# Editing a nanobody against Eubacterium ribonuclease H

Target, ribonuclease H from Eubacterium (possibly a single domain): MMEVSLYIDVSGKRIKPGKASFCYVLEYISPAGNTYTKSEIGCMEASGNRLVLSAVIRALRHLKPGCCVTIYTDLHYLESALMLGWLQEWKTDGWTRSDGKEIKNRDLWEQIEQQTKIHNLQVKYTCKSPYTAWMQNEMKNADLEIGQYKELKGQ

Starting binder, a 118-residue nanobody: QLQLVESGGGLVQAGGSLRLSCTASGSTYLMGWFRQGPGKEREFVASISWSGLLIYYADSVKGRFTISRDNAKNTLYLQMNSLKSEDTAVYYCAARVPGRPGGGYDHWGKGTRVTVSS

Co-folded model of the target and the binder:
Amino acid sequence: MMEVSLYIDVSGKRIKPGKASFCYVLEYISPAGNTYTKSEIGCMEASGNRLVLSAVIRALRHLKPGCCVTIYTDLHYLESALMLGWLQEWKTDGWTRSDGKEIKNRDLWEQIEQQTKIHNLQVKYTCKSPYTAWMQNEMKNADLEIGQYKELKGQ
Amino acid sequence: QLQLVESGGGLVQAGGSLRLSCTASGSTYLMGWFRQGPGKEREFVASISWSGLLIYYADSVKGRFTISRDNAKNTLYLQMNSLKSEDTAVYYCAARVPGRPGGGYDHWGKGTRVTVSS
Repeated sequence: MMEVSLYIDVSGKRIKPGKASFCYVLEYISPAGNTYTKSEIGCMEASGNRLVLSAVIRALRHLKPGCCVTIYTDLHYLESALMLGWLQEWKTDGWTRSDGKEIKNRDLWEQIEQQTKIHNLQVKYTCKSPYTAWMQNEMKNADLEIGQYKELKGQ
Repeated sequence: QLQLVESGGGLVQAGGSLRLSCTASGSTYLMGWFRQGPGKEREFVASISWSGLLIYYADSVKGRFTISRDNAKNTLYLQMNSLKSEDTAVYYCAARVPGRPGGGYDHWGKGTRVTVSS
């Protein structure tokens, strides 16, 4: 089973949707220390939560089935959903809250739930990763419009 | 300029143990140990990721060597047990600093010599 790291950062953490970007680094480290990476920026009109969830979905779709993925993010929302069983409770309850309303971001959570059938996902909460400064700089310097994506080159 | 300084090498009898240390002058991401024996090419020994969650060993050292790191001290360790004559080599600490993704190890120590006598 292939071990993969997924680092995520966002340009803004708005509650209300607005123009912002995500960046991710998807990384495999071989035993000899060589790294194989895929990195991308995506610009969206989205809340901070939707930016992170969109980045997760987009990154994971690059992977062959059966990966063990560790996601590094400072989004407690994602950590709680995947690590504390919230996602399974939502699915069991038909994606509704106790007041009968639909779970926020249901469209994205359904896609993430599909990925949990393909991969083993875990989340490690972190405010600063080895790639945080680089990702922030790349997002700052990207001149993207909503709906545009930019593949980034590593070393 | 990141600097890596190895220590702990020496002469040891077969079956014995040594603990190598490598102190980095700053923050590191991926760290590892490599070695070069007499007349041989440098070979991978072990690596450990920034988080400590990803640890790899060369097949020749699995079960005998243990890699670890202490990020508060910027120090990498290699505990070498059940040493064999074929473990005789100069052991190098290697690291990659936080930054741009991709590539391999970009910083190397000068090495510490380990000699295993029979």

Residues are numbered sequentially along each chain, without an antibody numbering scheme. All structures and binding outcomes here are computed, not measured.

The site spans target strands carrying Tyr7, Glu27, Ile29, Thr35 and Tyr72, loops around Pro31 and Pro130, helical Tyr131 and Trp134, and the tail from Lys153 to Gln155. In the starting model, binder Tyr29 lies against target Glu27, Pro130 and Tyr131, while binder Trp50 meets target Tyr72, Ser129 and Pro130. The nanobody's third binding loop, CDR3, which includes Arg96 through Tyr105, reaches across the target's Thr35, helix and tail.

Each variant is made from and compared with the reference, the best design so far.

## 1. Arg96Lys

Arg96Lys is predicted to stabilize the complex and becomes part of the reference. The arginine forms a salt bridge with target Glu27 and hydrogen bonds to Thr35 and Tyr131. Lysine gives these up, stays against Thr35 and hydrogen-bonds to target Gln155, which loses its bond to the backbone of binder Arg100. The contacts do not readily explain why this trade helps.

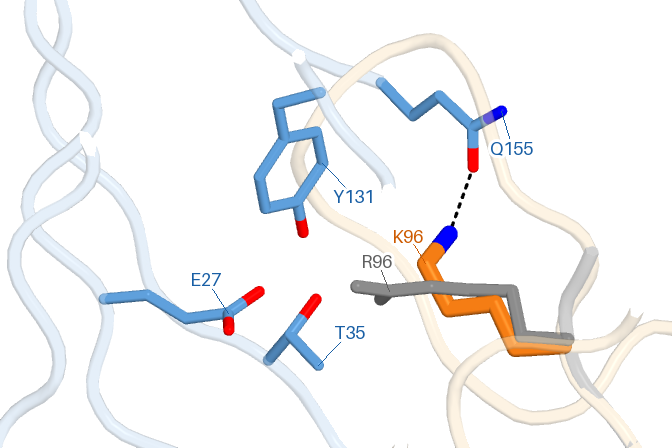
Arg96Lys, with the old side chain in gray, the new one in orange, and target Glu27, Thr35, Tyr131 and Gln155 in blue. In every panel, a dashed line is a polar contact in that particular model; a bond that most other predictions lack is treated as absent in the text.

## 2. Leu30Tyr

The Leu30Tyr variant is predicted to bind more weakly and is set aside. Leucine rests against target Ile29 and Gly33, whereas tyrosine keeps only Ile29. Binder Gly102 and Gly103 also lose backbone hydrogen bonds to target Thr35, suggesting that the larger ring disturbs the seating of CDR3.

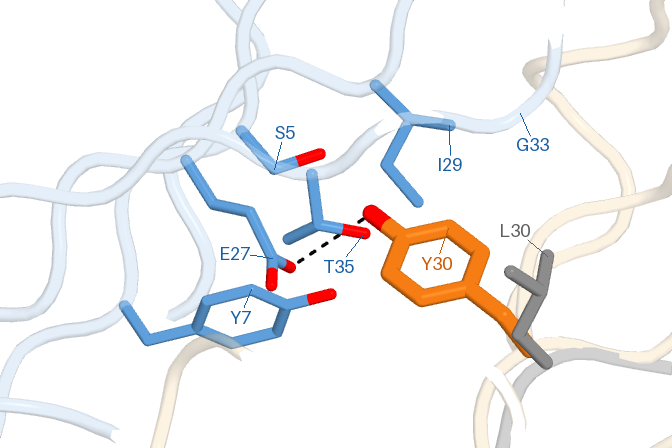
Leu30Tyr with target Glu27, Ile29, Gly33 and Thr35.

## 3. Tyr29Arg

Tyr29Arg is predicted to destabilize the complex greatly, so the reference stands. Tyrosine hydrogen-bonds to target Glu27 and nestles against Pro130 and Tyr131. Arginine might seem a natural partner for the glutamate, but the variant cannot be placed reliably on the target, leaving its contacts unknown. A flexible, charged chain is probably a poor substitute for a flat ring here.

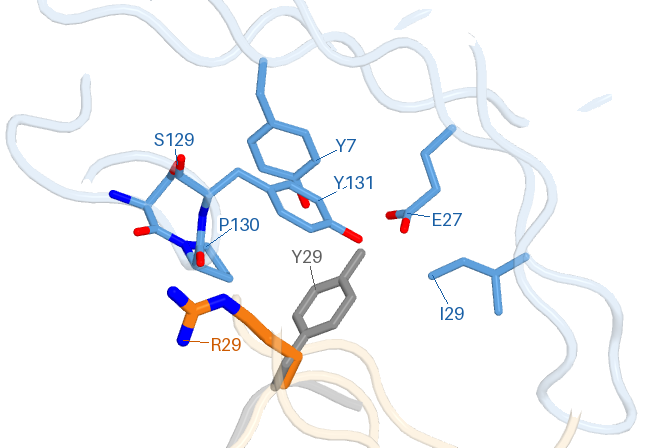
Tyr29Arg laid onto the reference's pose, with target Tyr7, Glu27, Pro130 and Tyr131.

## 4. Leu54Pro

With Leu54Pro, the nanobody is predicted to bind more tightly, and the edit is carried forward. Leucine leans on target Glu3, while proline only grazes Glu3, Ser5 and Ile29. Nearby, binder Tyr56 gains contact with target Ser30. Because proline restricts the backbone, the benefit may come from loop shape more than direct contact.

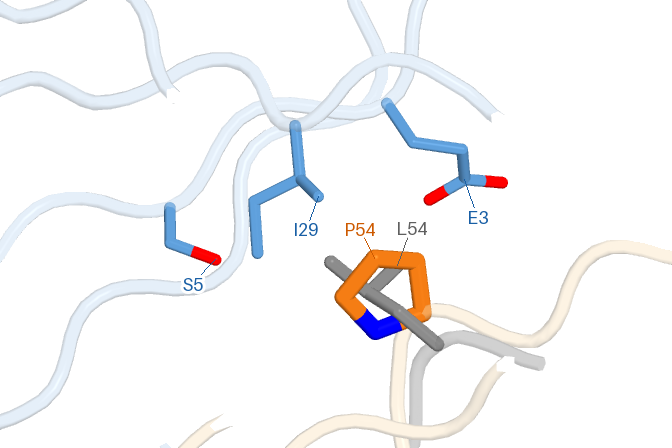
Leu54Pro with target Glu3, Ser5 and Ile29.

## 5. Trp50Arg

The Trp50Arg variant is predicted to bind far more weakly and is dropped. Tryptophan hydrogen-bonds to target Tyr7 and covers a patch formed by Tyr7, Tyr72, Thr126, Ser129 and Pro130. Arginine finds no lasting contact, and binder Ser51 stops resting against target Tyr72. Binder Tyr29 gains a hydrogen bond to target Tyr7, and binder Phe44 reaches target Ala32, but these apparently cannot replace the broad indole surface.

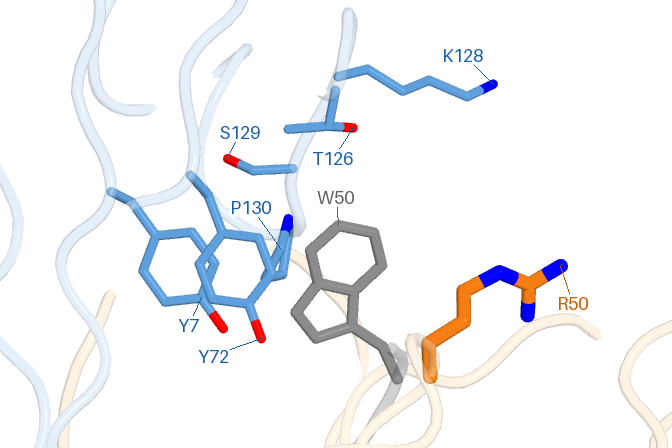
Trp50Arg with target Tyr7, Tyr72, Thr126, Ser129 and Pro130.

## 6. Lys96His

Lys96His is predicted to destabilize the complex, so lysine stays. Lysine lies along target Thr35, which histidine only brushes. The shorter, stiffer, mostly neutral side chain may fit this space less well. Reach and charge cannot be the whole story, since arginine has both and also trails lysine.

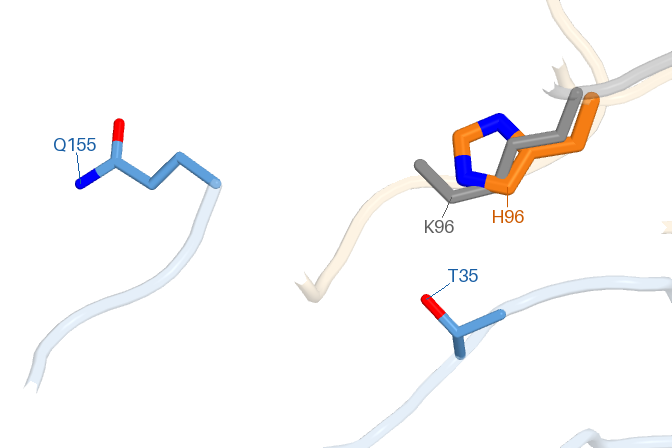
Lys96His with target Thr35 and Gln155.

## 7. Pro101Asn

Pro101Asn is predicted to destabilize the complex severely and is not kept. Proline sits among target Val25, Thr37, Tyr131 and Trp134, with a main-chain hydrogen bond to Gln155. Asparagine merely skims Thr37, Gly154 and Gln155. Hydrogen bonds from binder Arg100 to target Gly154 and from binder Gly102 to target Thr35 also disappear. Proline likely both fills a largely nonpolar hollow and braces the loop, jobs that suit a polar amide poorly.

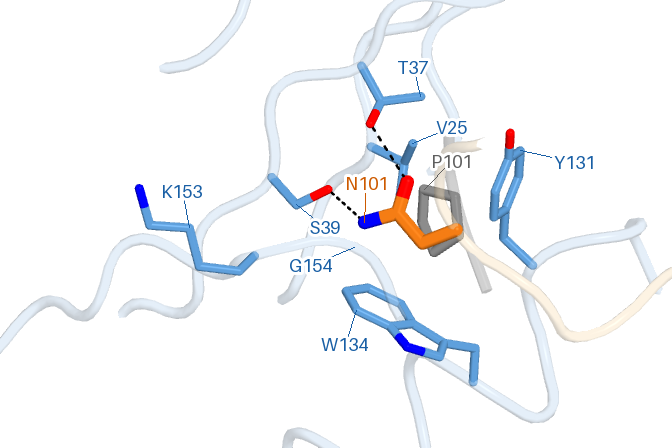
Pro101Asn with target Val25, Thr37, Tyr131 and Trp134.

## 8. Gly103Met

With Gly103Met, the nanobody is predicted to bind much more weakly, leaving the reference unchanged. The glycine backbone hydrogen-bonds to target Thr35, including to its main chain. Methionine loses this pairing and touches target Gln155 instead. Binder Leu30, Ser51 and Lys96 lose packing against target Gly33, Tyr72 and Thr35, respectively, although binder Phe44 gains target Ala32. A side chain here may prevent the close approach that glycine allows.

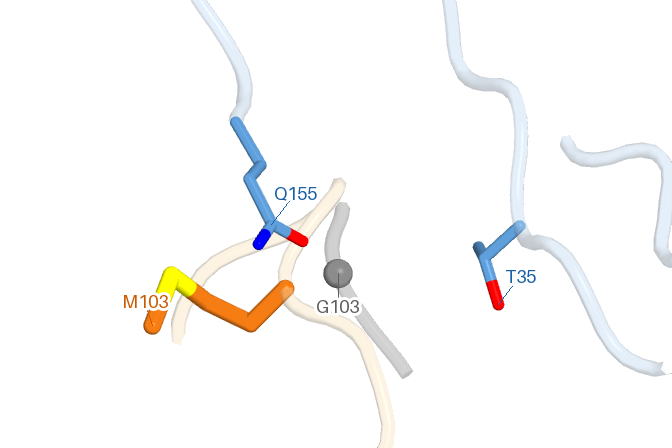
Gly103Met with target Thr35 and Gln155.

## 9. Gly103His

Gly103His is predicted to destabilize the complex, so glycine remains. Histidine retains backbone hydrogen bonding to target Thr35 but loses the pairing between main chains. Binder Leu30 and Lys96 again lose contacts, and binder Arg100 loses its bond to target Gly154, while binder Tyr29 and Phe44 make gains. The partial hold on Thr35 may explain why the penalty is milder than with methionine.

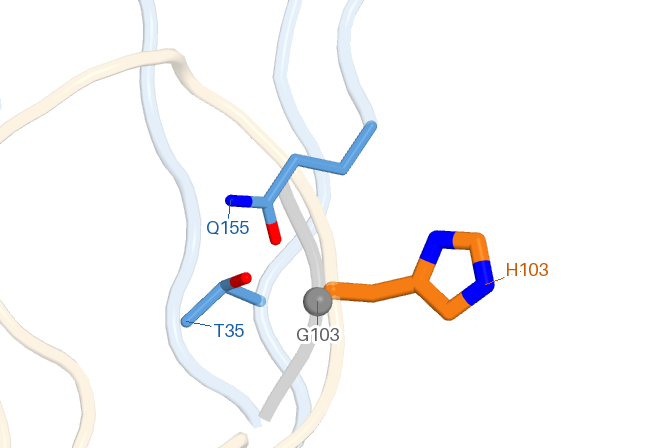
Gly103His with target Thr35 and Gln155.

## 10. Arg100Thr

Arg100Thr leaves predicted binding about the same and is not adopted. Threonine, like arginine, lies against target Trp134, Gly154 and Gln155, though it lacks the hydrogen bond to the Gly154 backbone. That bond and the positive charge seem to add little, perhaps because water competes for exposed polar groups.

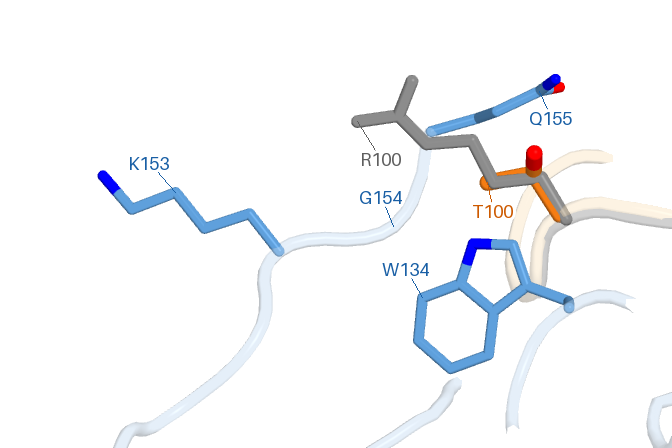
Arg100Thr with target Trp134, Lys153, Gly154 and Gln155.

## 11. Tyr56Val

The Tyr56Val variant is predicted to bind more tightly and becomes the reference. Tyrosine spans target Ile29, Ser30 and Pro31 and hydrogen-bonds to the Ile29 backbone, while valine keeps just the packing against Ile29. Elsewhere, binder Phe44 gains target Ala32 and Gly33, and binder Tyr29 gains a hydrogen bond to target Tyr131. Binder Tyr29, Leu30 and Lys96 lose packing against target Glu27, Gly33 and Thr35, respectively. The compact hydrophobic side chain may let the whole interface settle more favorably.

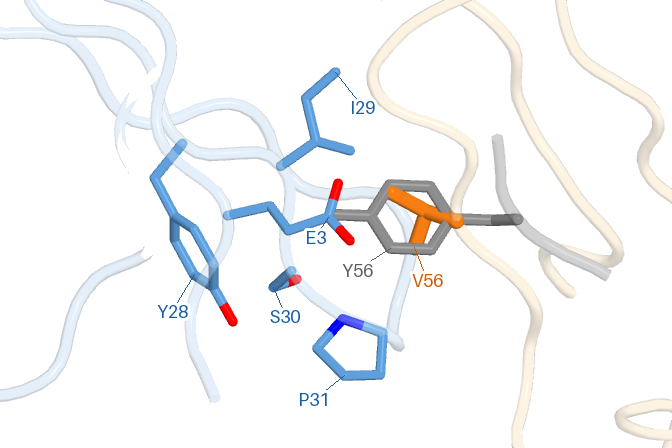
Tyr56Val with target Ile29, Ser30 and Pro31.

## 12. Ser49Asp

Ser49Asp is predicted to destabilize the complex sharply and is discarded. Neither residue makes much contact: serine grazes target Tyr7, and aspartate grazes target Tyr72. However, binder Tyr29 and Phe44 lose the contacts gained with Tyr56Val, while binder Tyr29, Ile55 and Val56 pick up target Glu27, Ile29 and Pro31, respectively. One plausible reading is that a partly buried negative charge is costly here and shifts the binder.

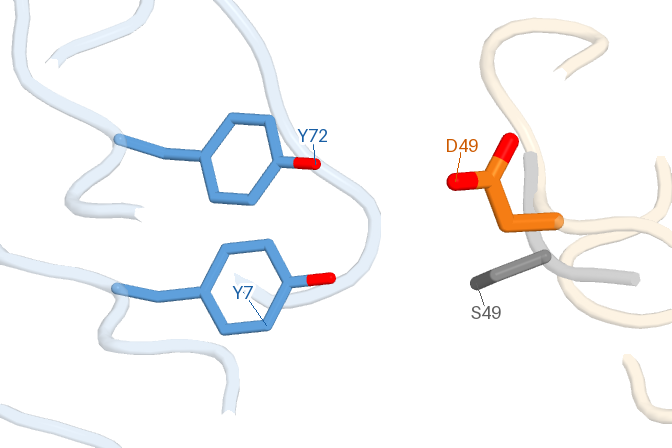
Ser49Asp with target Tyr7 and Tyr72.

## 13. Leu53Gly

With Leu53Gly, the nanobody is predicted to bind more weakly, so leucine is retained. Leucine lightly touches target Tyr72 and Lys124, and glycine keeps only a faint contact with Tyr72. Binder Ser51 loses its packing against that same ring, although binder Tyr29 regains packing against target Glu27. Glycine may loosen the loop that positions Ser51.

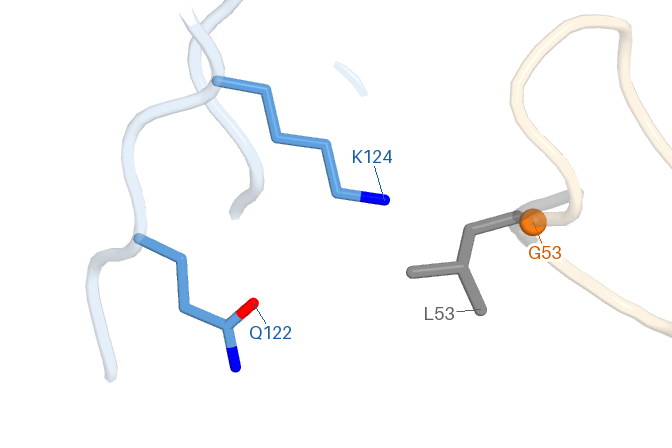
Leu53Gly with target Gln122 and Lys124.

## 14. Arg100Met

Arg100Met leaves the predicted stability of the complex essentially unchanged, and the reference keeps arginine. Methionine preserves the contacts with target Trp134, Gly154 and Gln155 without arginine's hydrogen bonds to the Lys153 and Gly154 backbone. As with threonine, covering this surface appears to matter more than bonding to it.

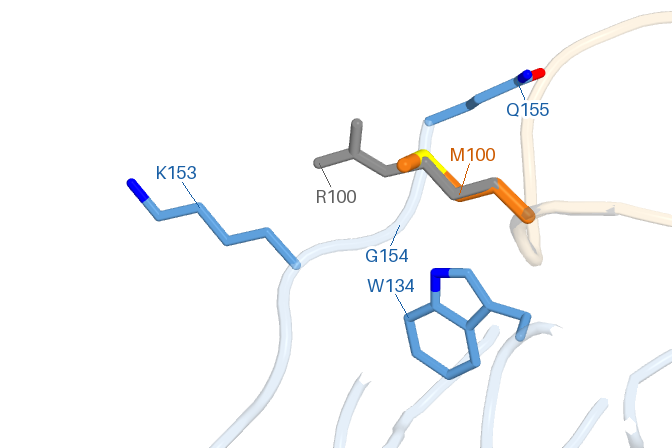
Arg100Met with target Trp134, Lys153, Gly154 and Gln155.

## 15. Gly102Asn

Gly102Asn is predicted to destabilize the complex and is left behind. Glycine sits lightly against target Thr35, Thr37, Tyr131 and Gln155. Asparagine adds a hydrogen bond to Thr37 and contact with Gly154, but binder Arg100 loses its packing against target Gly154, and binder Pro101 its main-chain bond to target Gln155. The new contacts seem to come at their neighbors' expense.

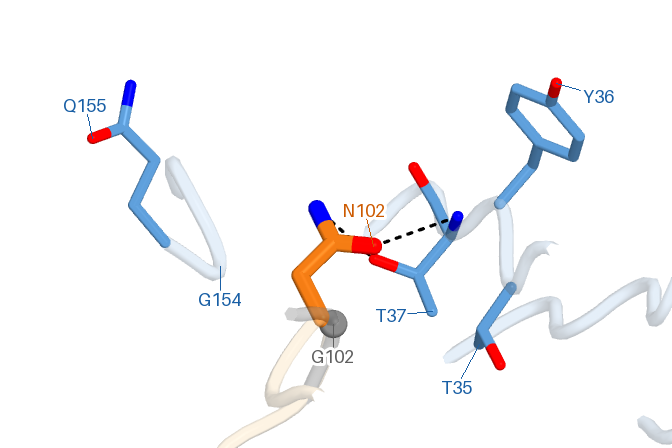
Gly102Asn with target Thr35, Thr37, Gly154 and Gln155.

## 16. Tyr105Asp

The Tyr105Asp variant is predicted to bind more weakly, so the reference holds. Tyrosine just reaches target Gly33, whereas aspartate has no persistent target contact. Binder Arg100 also loses packing against target Gly154. These small changes explain little, though the aromatic ring may help support CDR3.

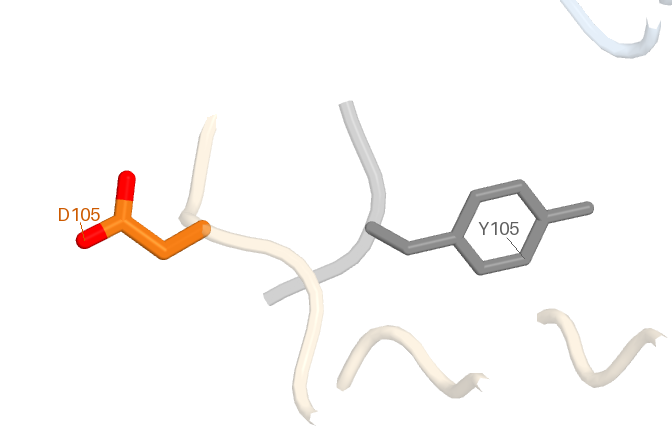
Tyr105Asp, with the reference binder laid onto the variant's pose and no target residue near enough to draw.

## The final design

The best design carries Leu54Pro/Tyr56Val/Arg96Lys. It is predicted to bind far more tightly than the starting nanobody, and its interface is modelled with confidence.

Final sequence: QLQLVESGGGLVQAGGSLRLSCTASGSTYLMGWFRQGPGKEREFVASISWSGLPIVYADSVKGRFTISRDNAKNTLYLQMNSLKSEDTAVYYCAAKVPGRPGGGYDHWGKGTRVTVSS

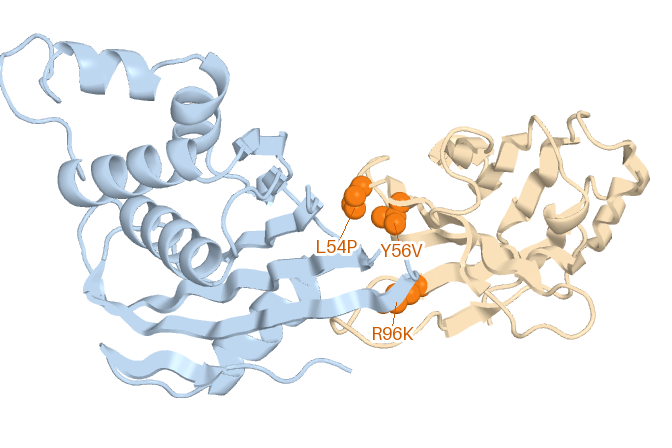
The final complex, with the target in pale blue, the binder in pale orange and the Leu54Pro/Tyr56Val/Arg96Lys side chains as orange spheres.

## What this target wants from a binder

The predictions favor rings at the heart of the interface. Binder Tyr29 lies against target Pro130 and Tyr131 while hydrogen-bonding to Glu27 and Tyr131. Binder Trp50 covers the patch around target Tyr7 and Tyr72, and binder Pro101 fits among target Val25, Thr37, Tyr131 and Trp134. Alongside them, binder Leu30, Phe44 and Val56 offer nonpolar surfaces to the target stretch from Ile29 to Gly33.

Around this core, the models prefer proline to leucine at binder position 54, valine to tyrosine at 56, and lysine to arginine or histidine at 96, although each gives up direct contacts. Position 100 is tolerant: arginine, threonine and methionine all cover target Trp134 and the tail about equally well.

The predictions argue against replacing the binder's core rings with charged or strongly polar chains, enlarging Leu30 to tyrosine, or adding side chains at Gly102 and Gly103. They also disfavor aspartate at 49 or 105 and glycine at 53, where residues that scarcely meet the target may still hold their neighbors in place.